# Side-chain replacements in a minibinder against an MPN domain-containing protein

The target was an MPN domain-containing protein from Gammaproteobacteria.

Target sequence: MAKERCAIPRHLVNQILHSAQASPGLEVCGLIGADGGGRMRCYPVPNVADRPECRFLLDPKGQIEAMRTMRERGEELFAIFHSHPTAPAVPSSVDLEFAAYPEALHLIVSLNTKGVLELRGFRIGPASALSEVELLLAPE

Starting minibinder sequence: DDARERLRRSLEKIKRKIKREVKRSKGNPSKGKKLKIALNHFEILLEALEEGKADPSDIQKIMKQIARQEGGEFFLEILEQ

A model of the two together, with the target as the first chain:
């Protein structure tokens, strides 16, 4: 069976990593918008979860502003991202339970304490059906 | 419009239910704190909706996330129908 593959611009990966490294002990999160020309933009959103070291909740105000900006720029929601300060780059049971964007790619970056940075992508479908998407780094 | 008004009414209904649950949770301060945080987030959504700053479909998605994470399962019956 063919596994889904998705090209991700290097500048987007760098923006996600920059956000995660700025708050390395906490989960950071945000949205990725894409336009019809294939350009992708990172929209970091404050994490307002009650336990931000191991959970995330996009700040509702920040999420609204990001989605509004996407619409003004002709972008659609492409991905939602968050970071794991020490856990592997796979969805936790909480991540699966709270998945509210079934058509979006879910990007998870791990700041692994052993010096290996890891970024992985997933689709989270109905009934928490999980499939991994192979990420291919692209120029730009 | 009609979708925006339905969503506004749902937000008001959720707010009323949360306020009642806060009163019922006086013997459980941890639950009360989480409910007050959720209430604040739903009020932010209502303001954004009333001010025209957000598309109703975006508000509905955010409501579902908040309800699952902060409001507990009893709000889901309103959102999932």
């Amino acid at each position: 069976m063919a596994k889904e593959r998705c090209a991700i611009p290097r500048h987007l990966v760098n923006q996600i990593l920059h956000s995660a490294q700025a708050s390395p002990g906490l989960e950071v999160c945000g949205l990725i918008g894409a336009d019809g020309g294939g350009r992708m933009r990172c929209y970091p959103v404050p994490n307002v979860a009650d336990r931000p070291e191991c959970r995330f909740l996009l700040d509702p105000k920040g999420q609204i502003e990001a989605m509004r900006t996407m619409r003004e720029r002709g972008e659609e929601l492409f991905a939602i991202f968050h970071s794991h300060p020490t856990a592997p780059a796979v969805p936790s049971s909480v991540d699966l339970e709270f998945a509210a964007y079934p058509e979006a790619l879910h990007l998870i970056v791990s700041l692994n304490t052993k010096g290996v940075l890891e970024l992985r992508g997933f689709r989270i479908g109905p009934a928490s059906a999980l499939s991994e998407v192979e990420l291919l780094l692209a120029p730009e | 419009d009609d979708a925006r008004e339905r969503l506004r009414r749902s937000l008001e209904k959720i707010k009323r239910k949360i306020k009642r649950e806060v009163k019922r949770s006086k013997g459980n301060p941890s639950k009360g704190k989480k409910l007050k945080i959720a209430l604040n987030h739903f009020e932010i959504l209502l303001e954004a909706l009333e001010e025209g700053k957000a598309d109703p479909s975006d508000i509905q998605k955010i409501m579902k996330q908040i309800a699952r994470q902060e409001g507990g399962e009893f709000f889901l019956e309103i959102l999932e129908q």

All structures and outcomes described here were predicted by computation, and none was measured.

## 1. Position 68

The first variant replaced R with K at binder position 68, a loop site where R68 lay against target F98. Predicted binding was stronger than for the starting design, and the variant became the reference, the design on which further replacements were made. K68 kept the F98 contact and added a hydrogen bond to the backbone of target A99, suggesting that its compact amine fitted better than the broad guanidinium group.

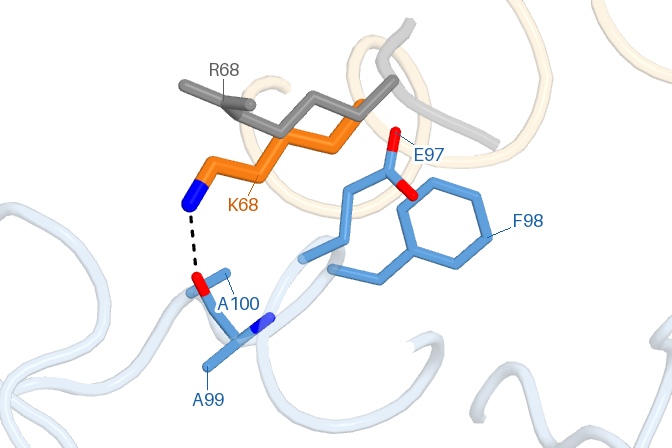
R (gray) to K (orange) at binder position 68, with target E97, F98, A99 and A100 in blue. Dashes in these pictures mark polar contacts in a single prediction; only those that persist from model to model count as bonds in the text.

## 2. Position 68

Next, K to Y at position 68 removed the lysine that touched target F98 and bonded to the A99 backbone. The variant was predicted to bind worse, so K68 stayed. The tyrosine rested on target E97 and A100 instead, probably because its rigid ring could not follow the path of the flexible lysine.

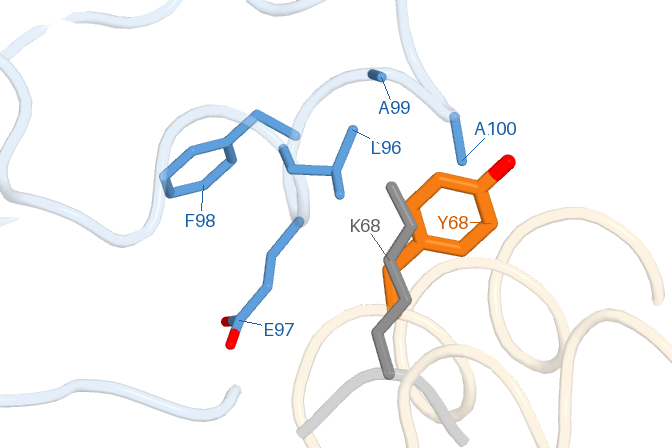
K to Y at position 68, with target residues L96 to A100.

## 3. Positions 24 and 58

R to A at position 24 was combined with D to E at position 58. Binder R24 had no lasting target contact, whereas D58, in helix 3, touched target M67 and formed a salt bridge with R71. Predicted affinity was higher, and both replacements entered the reference.

E58 kept the same partners, and A24 remained out of contact. Target R71 lost its salt bridge to binder D55 but gained a hydrogen bond to the backbone of binder K53. The longer acid may have allowed a better arrangement around R71, although neither replacement was tested alone.

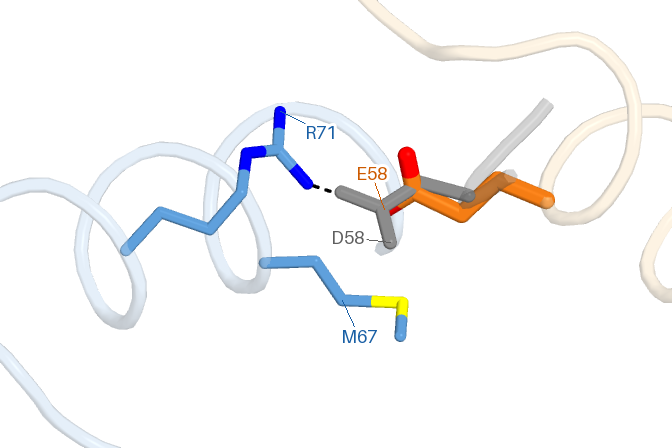
D to E at position 58, with target M67 and R71.

## 4. Positions 65 and 67

Helix 3 received Q to I at position 65 and A to I at position 67. Q65 had only grazed target L57 and Y101, while A67 sat against F98. The pair was predicted to be harmless but offered no gain, and the reference stood. I65 met target F98 and Y101, I67 made no stable contact, and binder K64 lost its hold on target F98 and A99. Gains and losses may have cancelled.

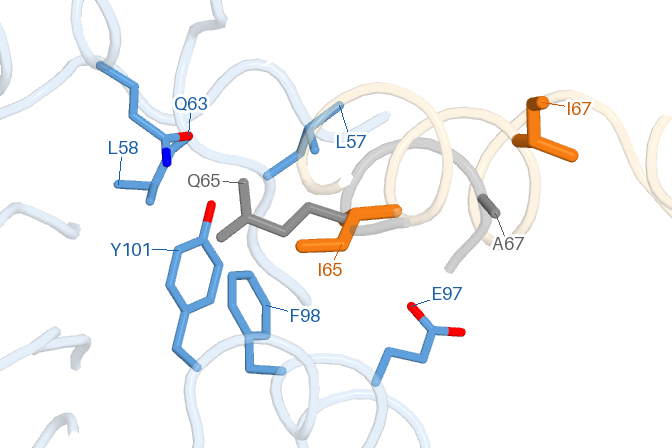
Q to I at position 65 and A to I at position 67, with target residues including L57, F98 and Y101.

## 5. Positions 67 and 68

This variant carried A to L at position 67 and K to W at position 68. Both old residues touched target F98, and in the current reference K68 also met target V94 and formed a salt bridge with D95. Predicted binding was weaker, and neither replacement was kept. L67 fell out of contact, while W68 lay on target E97 and F98 without the salt bridge. The surface around F98 seemed poorly suited to the added bulk.

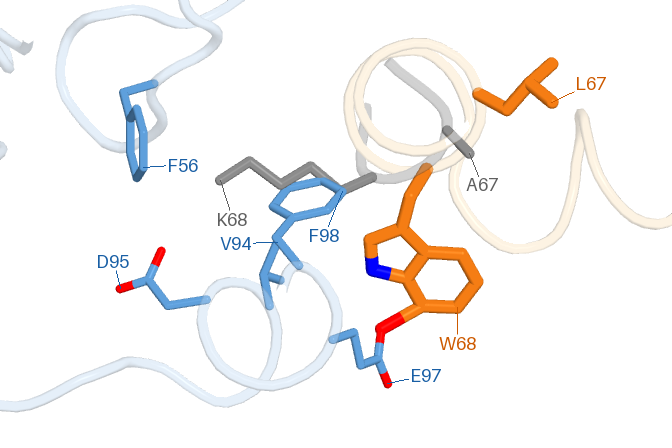
A to L at position 67 and K to W at position 68, with target V94, D95, E97 and F98.

## 6. Position 55

D to L at position 55 altered a binder loop residue that no longer had a steady partner on the target. Predicted affinity was essentially unchanged, and D55 was retained. The leucine reached target R71, but a nonpolar contact with this flexible, charged side chain apparently added little.

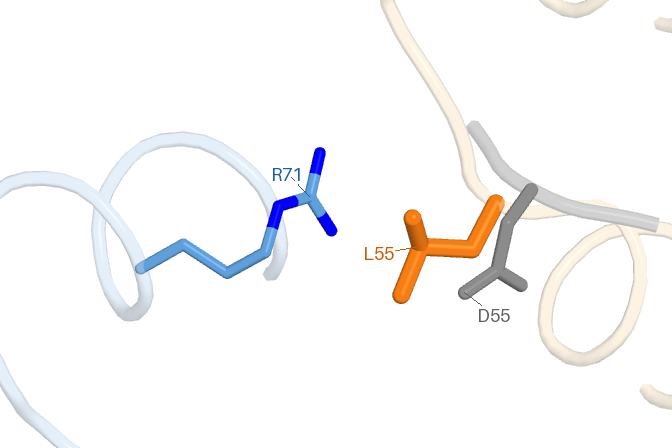
D to L at position 55, with target R71.

## 7. Positions 44 and 76

I to L at position 44, in helix 2, accompanied L to Y at position 76, in helix 4. I44 had rested on target K61, and L76 on target F98. The combination was predicted to be harmful and was discarded. L44 still touched K61, whereas Y76 had no persistent contact. Lost packing on F98 was a plausible cause, though the altered shape at position 44 could also have mattered.

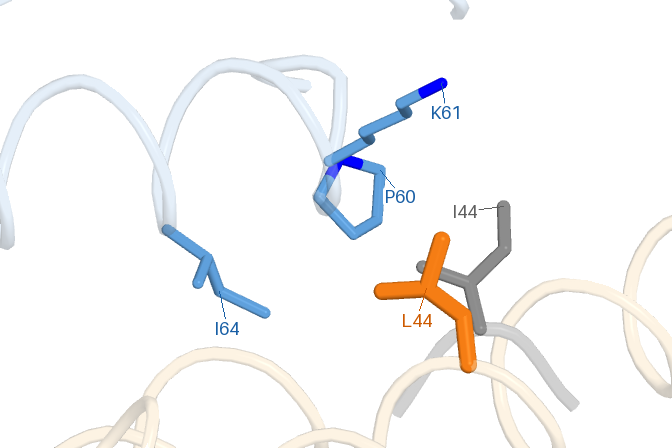
I to L at position 44, with target P60, K61 and I64.

## 8. Positions 41 and 69

H to L at position 41 was paired with Q to W at position 69. Binder H41 touched target P60, while the loop residue Q69 lay on target L57 and hydrogen-bonded to the D50 backbone. The variant was predicted to bind far worse and was dropped. The binder could not be placed reliably on the target, so no new contacts could be assigned. Tryptophan may have been too large for the site, but this remained conjecture.

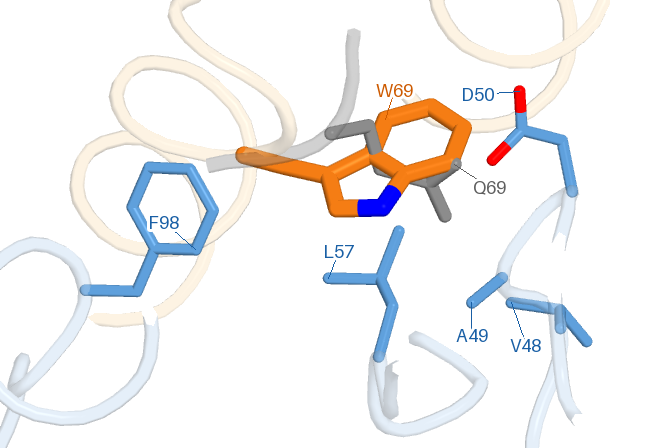
Q to W at position 69, with target V48, A49, D50, L57 and F98.

## 9. Positions 58 and 68

The replacements here were E to S at position 58 and K to I at position 68. E58 had paired with target R71 and touched M67; K68 had paired with target D95 and touched V94 and F98. Predicted affinity was much lower, leaving the reference in place. Neither new residue held on to the target. Serine was probably too short and isoleucine too stiffly branched, and neither could form a salt bridge, although their shares of the loss were not separable.

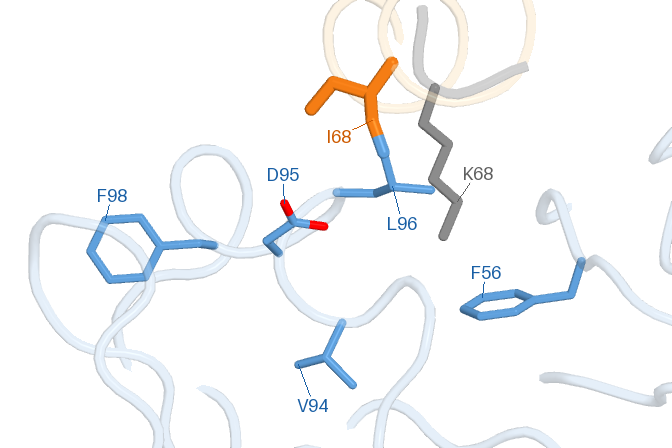
K to I at position 68, with target F56, V94, D95, L96 and F98.

## 10. Positions 53 and 77

K to L at position 53 came with E to P at position 77. The loop residue K53 lay against target R68 and bonded through its backbone to target R71, while E77, in helix 4, had no regular contact. The pair was predicted to be helpful and was carried forward.

L53 preserved those interactions, and P77 stayed off the target. Elsewhere, binder Q69 and E70 gained contacts with target D50. Leucine may have suited the aliphatic stem of target R68, or proline may have adjusted the fold, but the contacts at the replaced sites did not explain the gain.

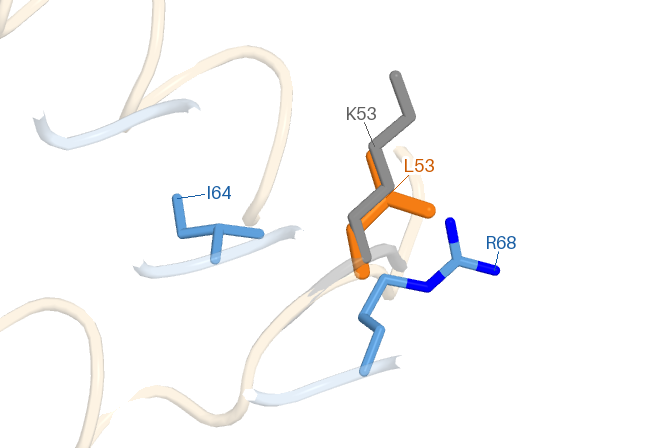
K to L at position 53, with target I64 and R68.

## 11. Positions 59 and 69

This variant joined I to L at position 59 with Q to Y at position 69. I59 only brushed target I64, and Q69 contacted target A49, D50 and L57, bonding to the D50 backbone. Predicted binding was weaker, so the reference was kept. L59 settled against I64, and Y69 spread over target A49, R55, L57 and F98 with a hydrogen bond to D50. However, binder A54 and I62 both lost target I64, suggesting that the new contacts came at the expense of existing ones.

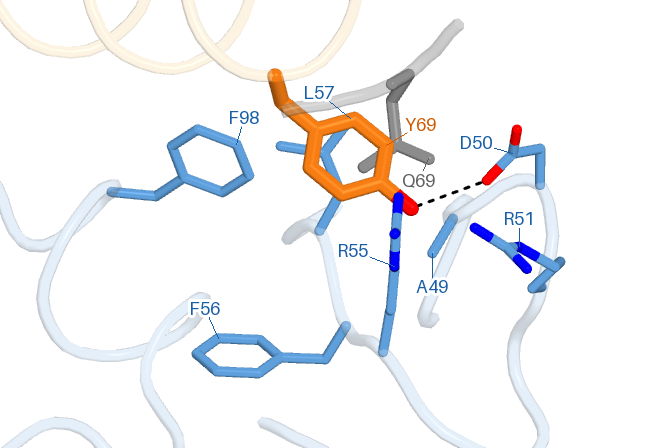
Q to Y at position 69, with target residues including A49, D50, R55, L57 and F98.

## 12. Positions 66 and 68

I to E at position 66 was tested with K to R at position 68. I66 covered target L57 and P60, while K68 touched target V94 and F98 and hydrogen-bonded to R55 and F56. The variant was predicted to bind worse and was set aside. E66 kept only L57, and the new arginine gained a salt bridge with target D95 but lost the bond to R55. A charge on the nonpolar patch was a likely cost, though arginine had also been less favorable than lysine in the first variant.

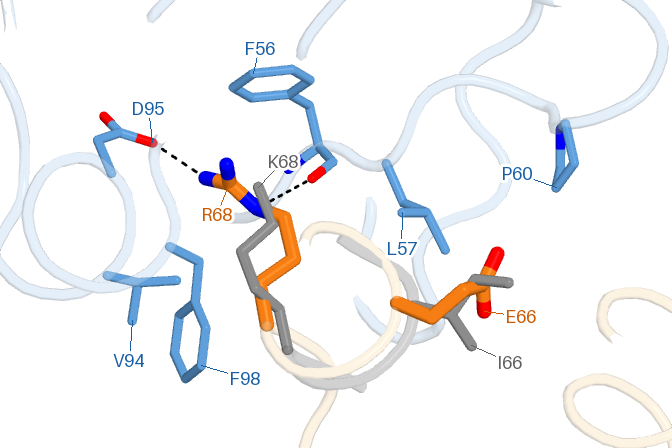
I to E at position 66 and K to R at position 68, with target F56, L57, P60, V94, D95 and F98.

## 13. Positions 59 and 66

Helix 3 next received I to M at position 59 and I to W at position 66. I59 had made glancing contact with target I64, and I66 lay over target L57 and P60. Predicted binding was far weaker, and both isoleucines were retained. The binder shifted on the target, with M59 out of contact and W66 touching only P60, which binder I62 no longer reached. The large indole may have pushed the helix from its seat.

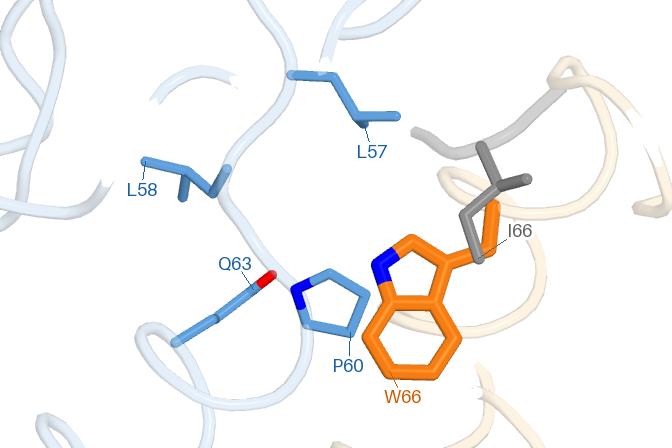
I to W at position 66, with target L57, L58, P60 and Q63.

## 14. Positions 58 and 70

E to F at position 58 was combined with E to L at position 70. E58 touched target M67 and paired with R71; E70 bonded through its backbone to target D50, despite their like charges. The pair was predicted to be very harmful and was not adopted. F58 lay across target Q63, I64, M67 and Y101, while L70 lost contact. Target R71 lost both the salt bridge and its bond to binder L53. Broader packing apparently could not compensate for the missing polar interactions.

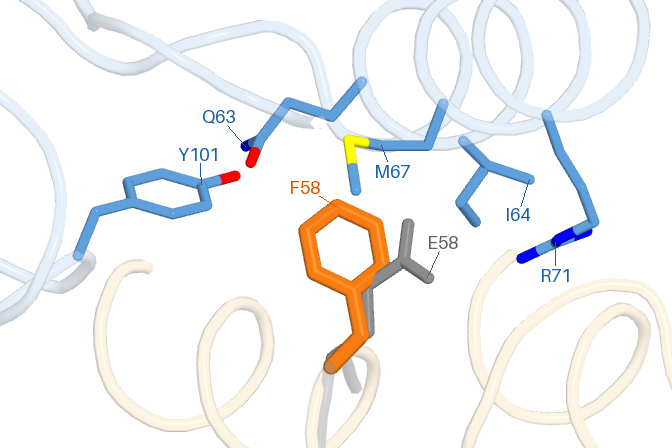
E to F at position 58, with target Q63, I64, M67, R71 and Y101.

## 15. Positions 41 and 68

H to L at position 41 was now paired with K to Q at position 68. H41 sat on target P60, and K68 engaged target R55, F56, V94 and F98. Predicted affinity was lower, and the reference stood. Both new residues kept these partners, so local contacts gave no explanation. More distant losses, between binder L53 and target R71 and between binder Q65 and target Y101, may have contributed.

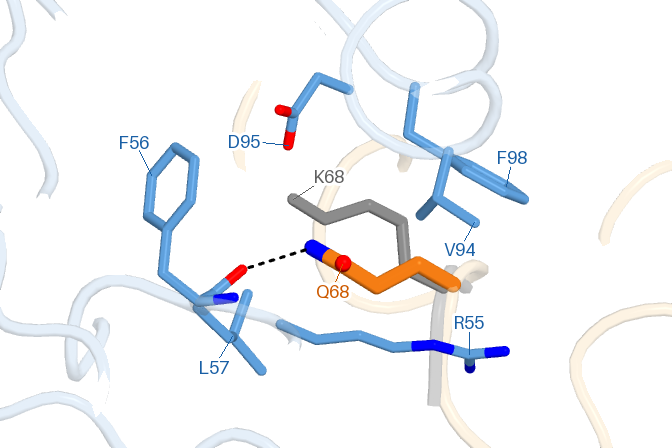
K to Q at position 68, with target residues including R55, F56, V94 and F98.

## 16. Positions 68 and 69

K to Q at position 68 was then paired with Q to H at position 69. K68 had bonded to target R55 and F56 and touched V94 and F98, while Q69 met target A49, D50 and L57. The variant was predicted to bind better and became the reference.

Q68 kept its predecessor's partners except F56. H69 took over the hydrogen bond to that backbone and lay against target A49, R55 and L57. A small polar ring plausibly suited this loop by both packing and bonding, although histidine was never tested without Q68.

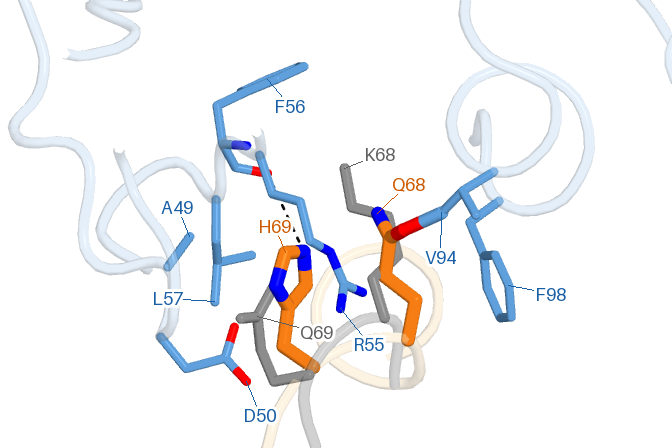
K to Q at position 68 and Q to H at position 69, with target residues including A49, R55, F56, L57 and F98.

## 17. Positions 30 and 69

S to P at position 30 accompanied H to Y at position 69. S30, in helix 2, had no sustained target contact, whereas H69 touched target A49, R55 and L57 and bonded to the F56 backbone. Predicted binding was weaker, and neither replacement was kept. Y69 reproduced the histidine's contacts and P30 made none, leaving the loss unexplained. The larger ring may have fitted less well, or proline may have disturbed the helix.

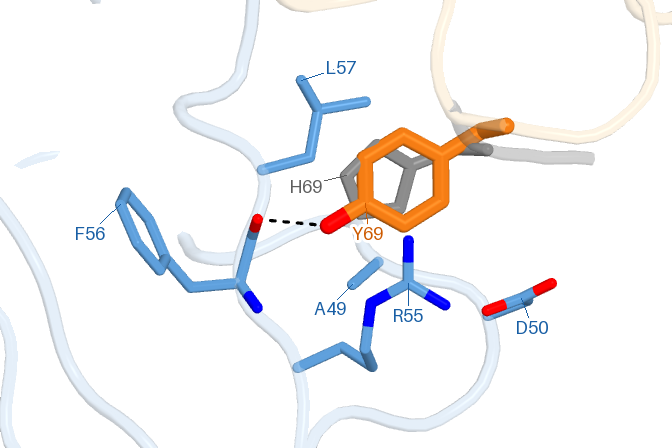
H to Y at position 69, with target A49, D50, R55, F56 and L57.

## The final design and the target's preferences

Variant 16 was the best design overall and was predicted to bind far better than the start, from which it differed by A24, L53, E58, Q68, H69 and P77.

Final sequence: DDARERLRRSLEKIKRKIKREVKASKGNPSKGKKLKIALNHFEILLEALEEGLADPSEIQKIMKQIAQHEGGEFFLPILEQ

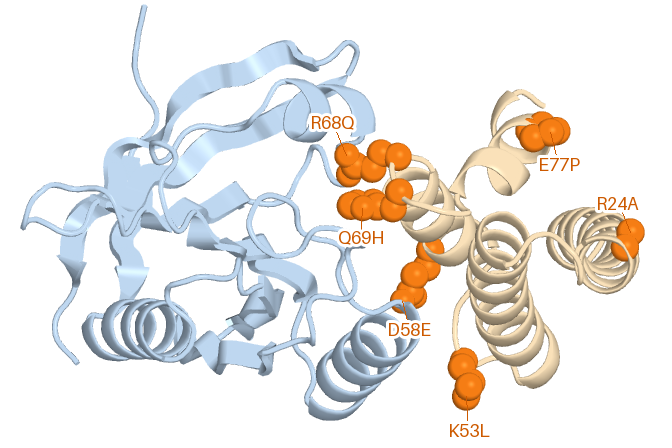
The final complex, with the target pale blue, the binder pale orange and side chains that differ from the start as orange spheres.

The predictions favored an interface carried by binder helix 3 and the following loop. Nonpolar binder residues A48, I62 and I66 covered the patch around target P60 and I64, with binder I44 on target K61. Binder K61 paired with target E103, and binder K64 and A67 met target F98. The preferred arrangement at target R71 was a salt bridge from glutamate at position 58 together with a backbone hydrogen bond from position 53.

In the loop, the predictions favored a slender, flexible, polar side chain at position 68, either lysine or glutamine alongside H69, and a modestly sized hydrogen-bonding residue at position 69. They disfavored variants with tyrosine or tryptophan at either site, glutamate or tryptophan at position 66, leucine at position 41, or no acid at position 58. Most of these preferences were inferred from paired replacements and were therefore tentative for any single residue.